# Mutating a minibinder against a Gracilibacillus sigma-70 region 2 protein

The target is an RNA polymerase sigma-70 region 2 domain-containing protein from Gracilibacillus.

Target sequence: MEEFASILKEHEKMIFHLINKYQIQDIEGEFYQEGMIAVWHALQTYDQTKSKLSTYVYYCITRRFLNKIKKENSEREKFQIWFDQVTMEDIQIEDQLDVDSQLLIDIQNILSLKQWQWFVLFILRDRPVKEIADNFDVTENAVKNWGKQARPKIKLLLVEKEYL

Starting binder sequence: MLKKLSPKDLLIIFALLVDLVKDPEERRRKIKAIGKELGKKRLDELIEIAKKAKDNFGGFSAKKREKIKEELEEVKEEIESE

Predicted structure:
């Protein structure tokens, strides 16, 4: 237990280094958590005949981070395609208003990608949770959790920025 | 800061209050307080914008804007009856 905690602390700087290297805005700590999982899995699979521990752990964290980044980029692309499609379906004779909104910018800056997608689709567009879940190929509970995490952040933002 | 917010931002705030404040009476009190702070002129302006806004105004669906409009009209009647 103390030995694992010590090993974990040694690799914690490596996790933060890689978060910074890939310019990850780890607002929810999801990448930090993935890095910790990567360290644990690396310790379970380490073969000292092939490399030093630190080299192997660095590789495992890196691989896990790149896979997560790739998945999130794919999800962002799917959202943009769907958002464009839904927006075009709502466009009738009148053009969509392109109005700058500091509030929207502020909200987007404090939310993760998934939380932002929830806010736009659920709060602004009034789309059912089931429809959102189906479009992103996730469970309804995953979408509900996006909202559960977003709401306190938005509530705090409204107070701190004196919107309310 | 409420007095300086754009109509779009105010409608977004009202949409958020409907979701964030689950108790209907607390929600109504908060919207009413905002309406009083904005004043009758701004509240009338906001209701007209919600009624006449294009479908994609602020990212809102037409259904969402109608819900917000109805809430604002009820709050305006309450304020005027005081």
């Amino acid at each position: 237990m103390e030995e694992f905690a010590s090993i974990l602390k040694e690799h914690e700087k490596m996790i933060f280094h890689l978060i910074n290297k890939y310019q990850i805005q780890d607002i929810e700590g999801e990448f930090y958590q993935e890095g910790m999982i990567a360290v644990w899995h690396a310790l379970q699979t380490y073969d000292q005949t092939k490399s030093k521990l630190s080299t192997y752990v660095y590789y495992c964290i890196t691989r896990r981070f790149l896979n997560k980044i790739k998945k999130e980029n794919s999800e962002r692309e799917k959202f943009q395609i769907w958002f464009d499609q839904v927006t075009m379906e709502d466009i009738q004779i009148e053009d969509q208003l392109d109005v700058d909104s500091q509030l929207l910018i502020d909200i987007q800056n404090i939310l993760s990608l998934k939380q932002w997608q929830w806010f736009v689709l659920f709060i602004l567009r009034d789309r059912p949770v089931k429809e959102i879940a189906d479009n992103f190929d996730v469970t309804e509970n995953a979408v509900k959790n996006w909202g559960k995490q977003a709401r306190p952040k938005i509530k705090l933002l409204l107070v701190e920025k004196e919107y309310l | 800061m409420l007095k300086k917010l754009s109509p779009k931002d105010l409608l977004i705030i009202f949409a958020l209050l409907v979701d964030l404040v689950k108790d209907p009476e607390e929600r109504r009190r908060k919207i009413k307080a905002i309406g009083k702070e904005l004043g009758k002129k701004r509240l009338d302006e906001l209701i007209e914008i919600a009624k006449k806004a294009k479908d994609n105004f602020g990212g809102f669906s037409a259904k969402k804007r109608e819900k917000i409009k109805e809430e604002l009209e009820e709050v305006k009647e309450e304020i005027e009856s005081e």

All structures and binding outcomes described here are computed predictions, and none comes from an experiment.

## Helix 1 of the binder

Step 1 introduces L17F into the starting design, the first parent, and is expected to hurt binding severely. The binder's L17 only grazes target L164, and with phenylalanine in its place the complex cannot be modelled reliably. So marginal a contact does not explain the loss, although the rigid ring may fit poorly within the binder itself. The parent is kept.

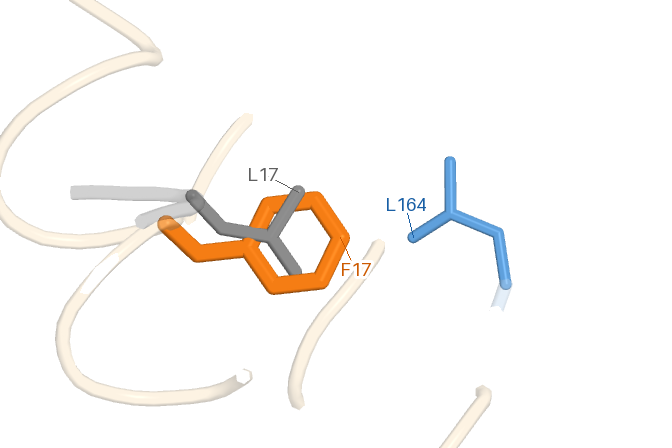
L17F beside target L164, with the old side chain in gray, the new one in orange and the target in blue. Throughout, dashed lines are the polar contacts of just the one model drawn; the text counts only contacts that most of the models share.

In step 2, D9V is expected to hurt greatly. In the parent, D9 hydrogen-bonds to target S101 and rests against S101 and L103. Valine has no side-chain group that could make this bond, and its branched shape is less suited to a helix. The variant has no dependable binding position and is dropped.

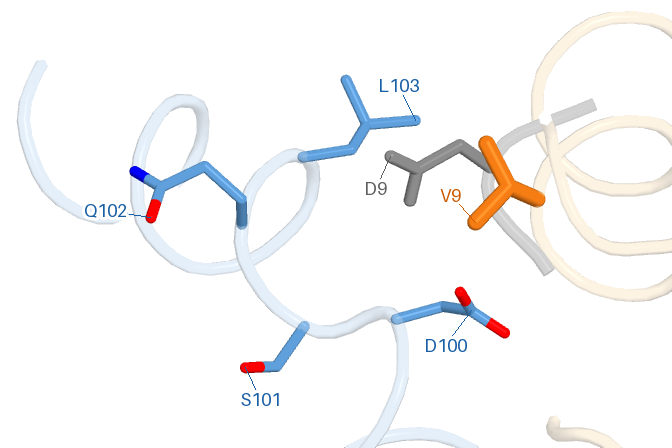
D9V with target D100, S101, Q102 and L103.

Step 3 places a polar residue at the same position, D9Q, and is also expected to hurt greatly. Again the model gives no trustworthy arrangement of the two chains. Glutamine can form hydrogen bonds, but it is longer than aspartate and uncharged. Taken with valine, this suggests that the site near target S101 depends on the short reach or the charge of aspartate, so D9 stays.

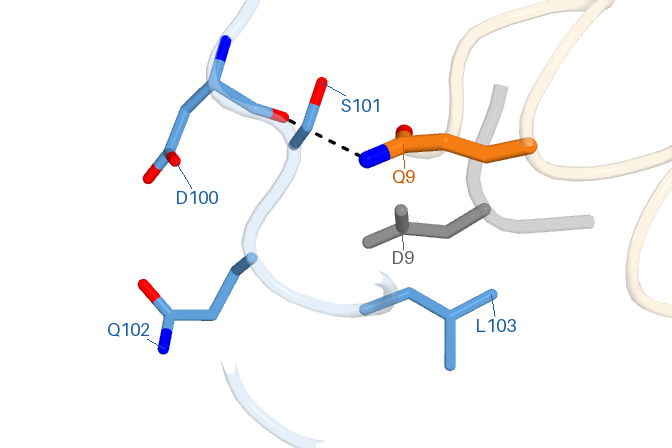
D9Q with target D100, S101, Q102 and L103.

D19N, in step 4, is expected to hurt, though less severely. The binder's D19 lies against target I123 and forms a salt bridge with R151. Asparagine keeps the I123 contact and still reaches R151, but through a neutral hydrogen bond. Because the two side chains are nearly the same size, the missing charge is the likely cost. The mutation is discarded.

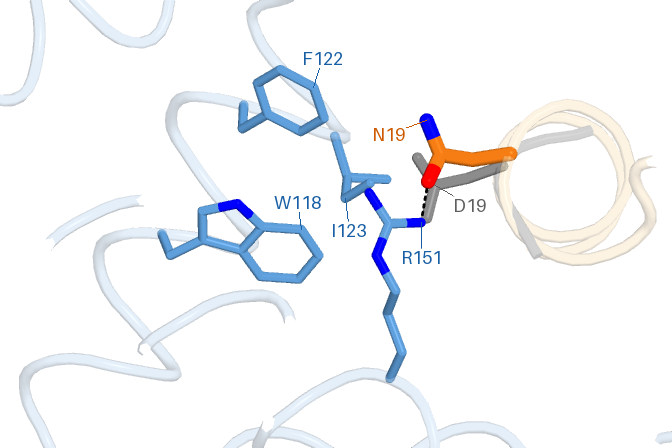
D19N with target W118, F122, I123 and R151.

Step 5 makes K8Y, which is expected to help. Whereas K8 touches only target S101, Y8 spreads across V99, S101 and L104. A broad aromatic ring plausibly covers this largely nonpolar patch better than a flexible, charged lysine. The design improves even though binder I13 loses contact with target Y163, and it becomes the parent.

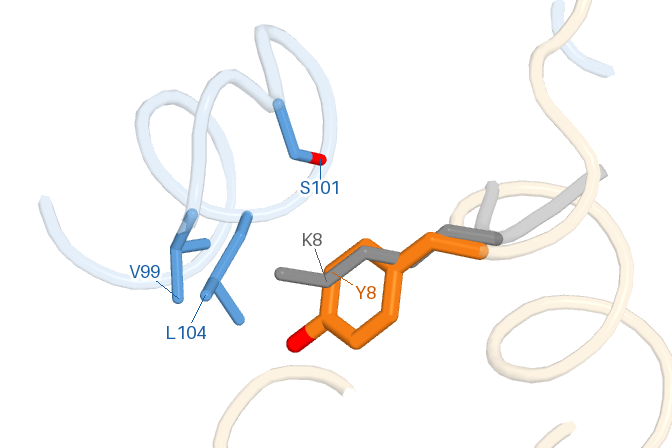
K8Y with target V99, S101 and L104.

## The N-terminus and the loop before helix 4

With M1S, step 6 is expected to make no real difference. M1 leans on target E162 and Y163, while serine instead hydrogen-bonds to the backbone of E162. Nearby, binder L2 and I13 pick up contact with target Y163, and L17 replaces I13 against L164. These exchanges appear to balance out, and the parent retains M1.

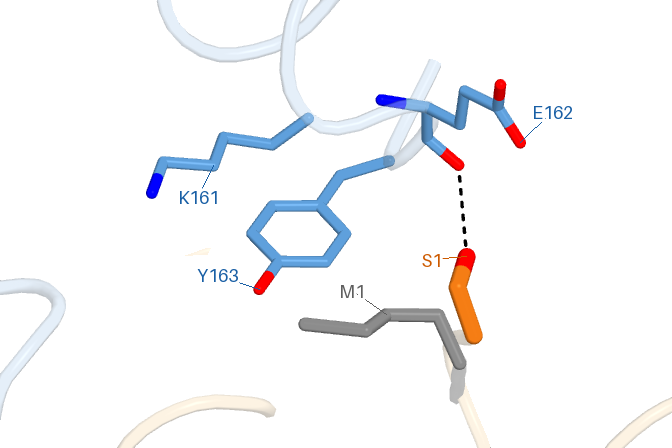
M1S with target K161, E162 and Y163.

Step 7 combines G59E and K67R, a pair expected to hurt badly. E59 preserves the backbone hydrogen bond that G59 makes to target R125 and adds contact with F83 and L124. R67, however, has no persistent partner on the target, whereas K67 forms a salt bridge with D126. Binder K64 also loses its contact with target L124. The broken salt bridge or a glutamate forced against nonpolar residues could be responsible, but the step does not separate them. Neither mutation is kept.

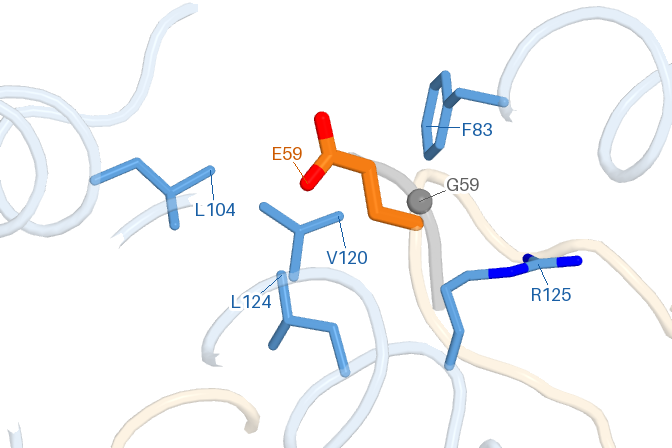
G59E with target F83, L104, V120, L124 and R125.

The mutation in step 8 is L2F, and it is expected to help. L2 scarcely reaches target Y163, but F2 sits against it, and binder I13 shifts its contact from L164 back to Y163. The larger ring probably completes a small hydrophobic cluster around this tyrosine near the target's C-terminus. The new parent carries K8Y and L2F.

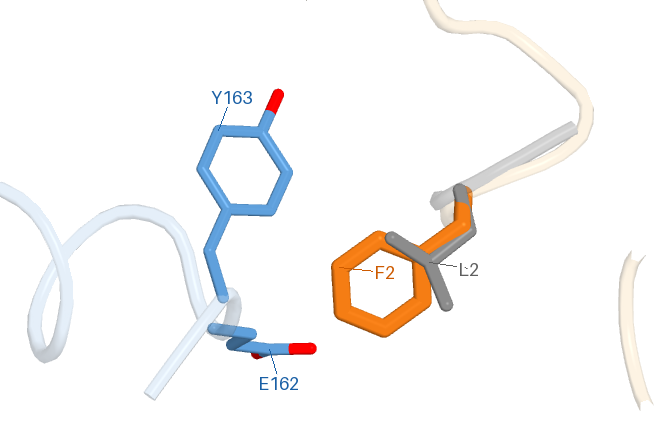
L2F with target E162 and Y163.

G58A and K63R enter together in step 9 and are expected to hurt. G58 brushes target Q96, L97, V99 and L124, and A58 brushes only L124. R63 maintains the salt bridge of K63 to target D126 but also lies close to R127, which carries the same charge. Repulsion there and reduced loop flexibility are both possible causes, and the pair is set aside.

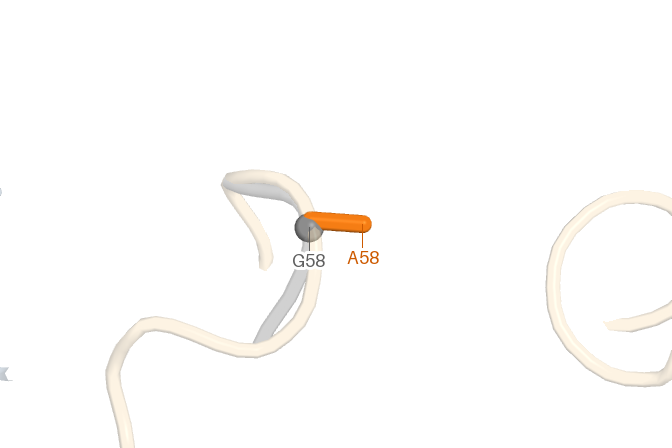
G58A, with the old binder laid onto the new pose and no target residue near enough to be drawn.

Step 10, F60W, is expected to hurt by a wide margin. Tryptophan stays against target L124, as phenylalanine does, and adds hydrogen bonds to the backbone of I123 and L124. Binder I12 gains contact with target L124, F57 with L97, and S61 bonds to D126. However, S61 loses its hydrogen bonds to the backbone of L124 and R125, along with its packing against R125. The bulkier ring seems to pull the loop out of its pairing with the target backbone, a loss the added contacts do not offset. F60 is retained.

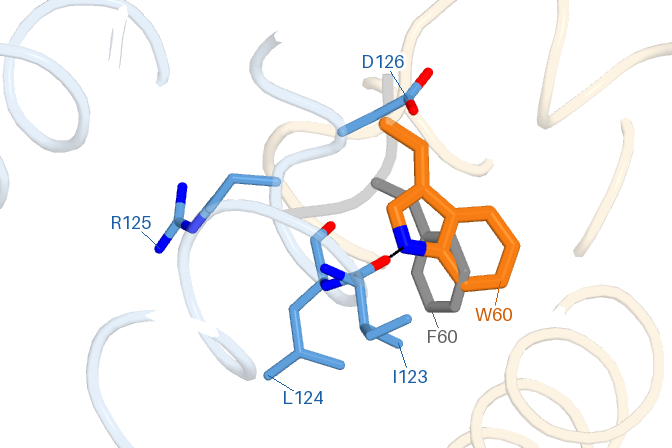
F60W with target I123, L124, R125 and D126, the old binder laid onto the new pose.

In step 11, G58A alone is expected to hurt. The light contacts of G58 dwindle to a faint one with target V99, too small a change to explain the result. Glycine can adopt backbone angles that alanine disfavors, and this loop may need them. G58A could therefore account for the loss in step 9 without any contribution from K63R. The parent is unchanged.

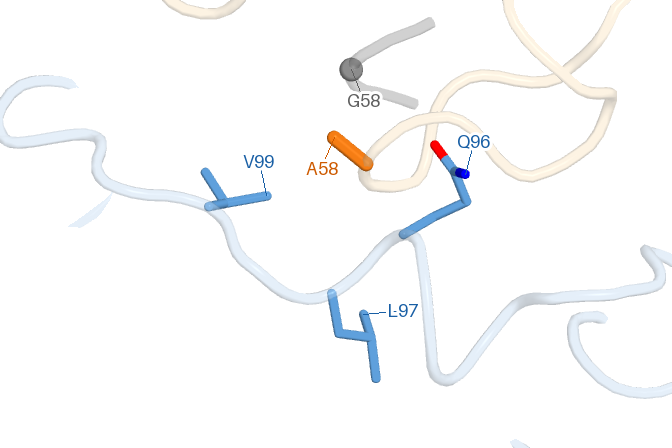
G58A with target Q96, L97 and V99.

## Paired positions across the interface

Step 12 joins L20Y with K64W and is expected to hurt heavily. Y20 lies along target R151 and K155, as L20 does, and adds a hydrogen bond to the R151 backbone. W64 keeps the contacts of K64 with target I123, L124 and D126, but has no positive charge to offer the aspartate. Elsewhere, binder I13 gains target L158, while F2 and I13 lose Y163 and L16 loses F119. The added bulk may unseat helix 1, though neither mutation can be singled out. Both are dropped.

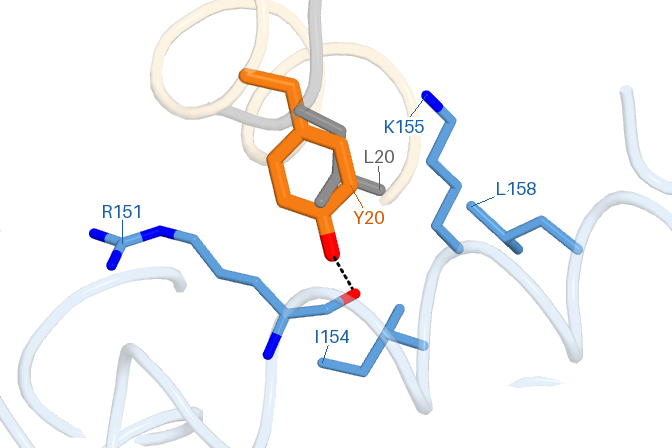
L20Y with target R151, I154, K155 and L158.

Y8H and F60Y, the mutations of step 13, are together expected to hurt greatly. H8 gives up the contacts of Y8 with target V99, S101 and L104 and only skims Q96. Y60 remains against target L124 and pairs with its backbone. Binder I12 gains contact with L124, S61 moves from target R125 to D126, and K63 loses its salt bridge to D126. Either the uncovered nonpolar patch or the rearranged loop could explain the loss, and the parent stands.

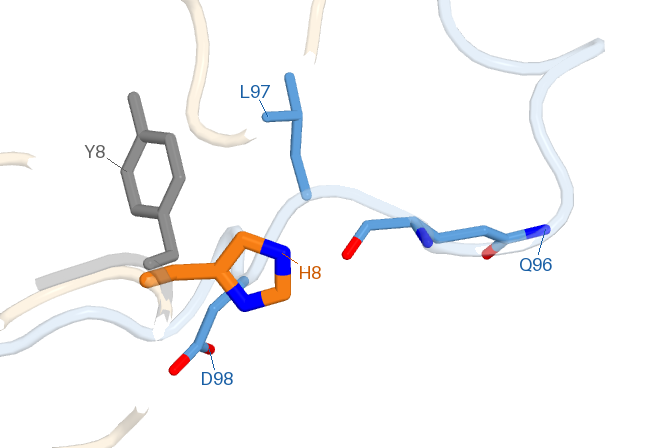
Y8H with target Q96, L97 and D98, the old binder laid onto the new pose.

Step 14 pairs K30R with F60Y and is likewise expected to hurt greatly. R30 settles against target L164, which K30 hardly reaches, but Y60 makes only glancing contact with L124 and D126. The binder shifts on the target, Y8 leaves S101 and L104, and S61 loses its backbone pairing with L124. F60Y is never tested alone, but every variant with a larger, more polar ring at this position disturbs S61, which suggests a close fit for phenylalanine. This pair is also discarded.

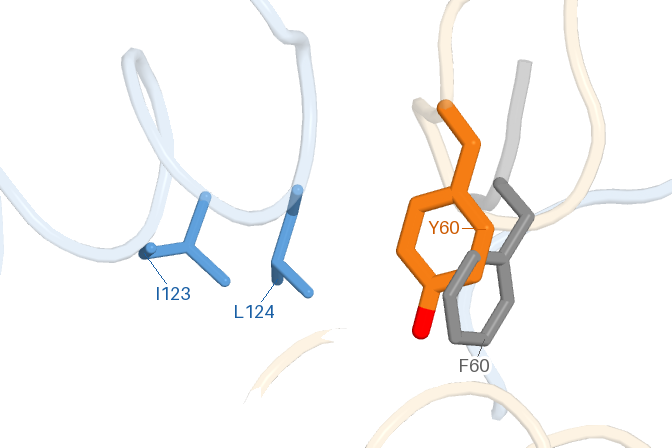
F60Y with target I123 and L124.

In step 15, M1S and K64R are jointly expected to help. Neither M1 nor S1 holds a lasting contact with the target in this comparison. R64 keeps the lysine's contacts with target L124 and D126 and its hydrogen bond to the I123 backbone, and adds a bond to the F122 backbone and a salt bridge to D126. Binder P7, I49 and F57 also come to rest against target L97. The guanidinium group of arginine can engage several acceptors at once, and M1S was neutral in an earlier parent, so K64R is the likelier contributor, although it is not tested alone. Both mutations are carried forward.

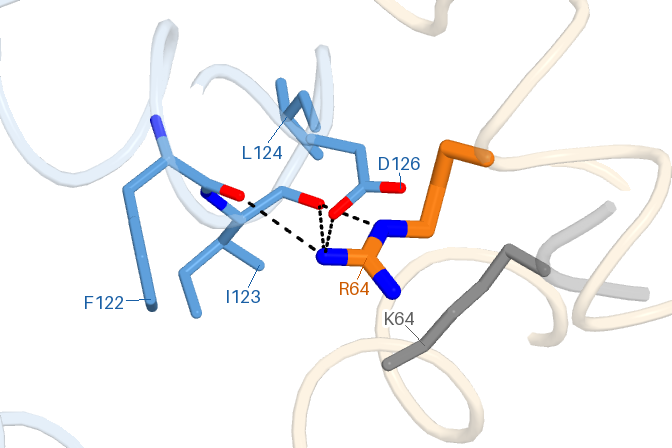
K64R with target F122, I123, L124 and D126.

## The resulting interface

The best design overall carries M1S, L2F, K8Y and K64R. It is predicted to bind far better than the starting design, and its interface is modelled with confidence.

Final binder sequence: SFKKLSPYDLLIIFALLVDLVKDPEERRRKIKAIGKELGKKRLDELIEIAKKAKDNFGGFSAKRREKIKEELEEVKEEIESE

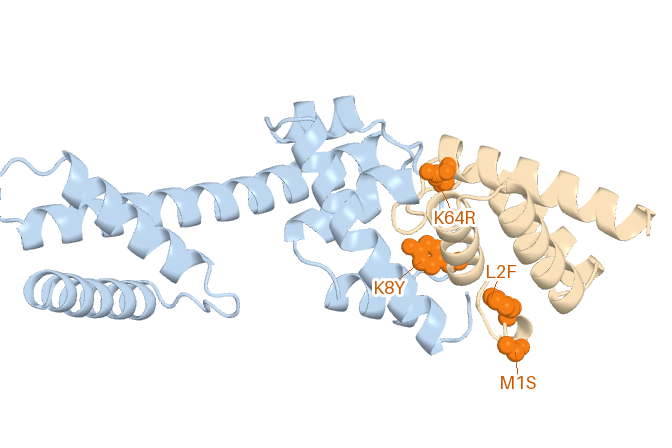
The whole final complex, with the target in pale blue, the binder in pale orange and the side chains that differ from the start as orange spheres.

The predictions favor a hydrophobic face on binder helix 1, with I12 and I13 on target L103, and L16 among F119, I123, I154 and L158. These binder positions are never mutated, so their role is inferred from contacts alone. Aromatic residues are favored toward the N-terminus, with F2 on target Y163 and Y8 over S101 and L104. Aspartate is preferred at binder position 9, facing target S101, and at position 19, opposite R151.

In the binder loop, the predictions favor glycine at 58 and phenylalanine at 60, with S61 bonded to the backbone of target L124 and R125. Helix 4 suits positive side chains, with K63, R64 and K67 around target D126, while position 1 tolerates serine.

The predictions argue against replacing either aspartate, placing phenylalanine at 17, adding a side chain at 58 or enlarging the ring at 60. The paired mutations suggest, less firmly, avoiding bulky aromatics at 20 and 64, histidine at 8, and glutamate at 59 with arginine at 67. New contacts appear most useful when they leave the existing backbone pairing and salt bridges intact.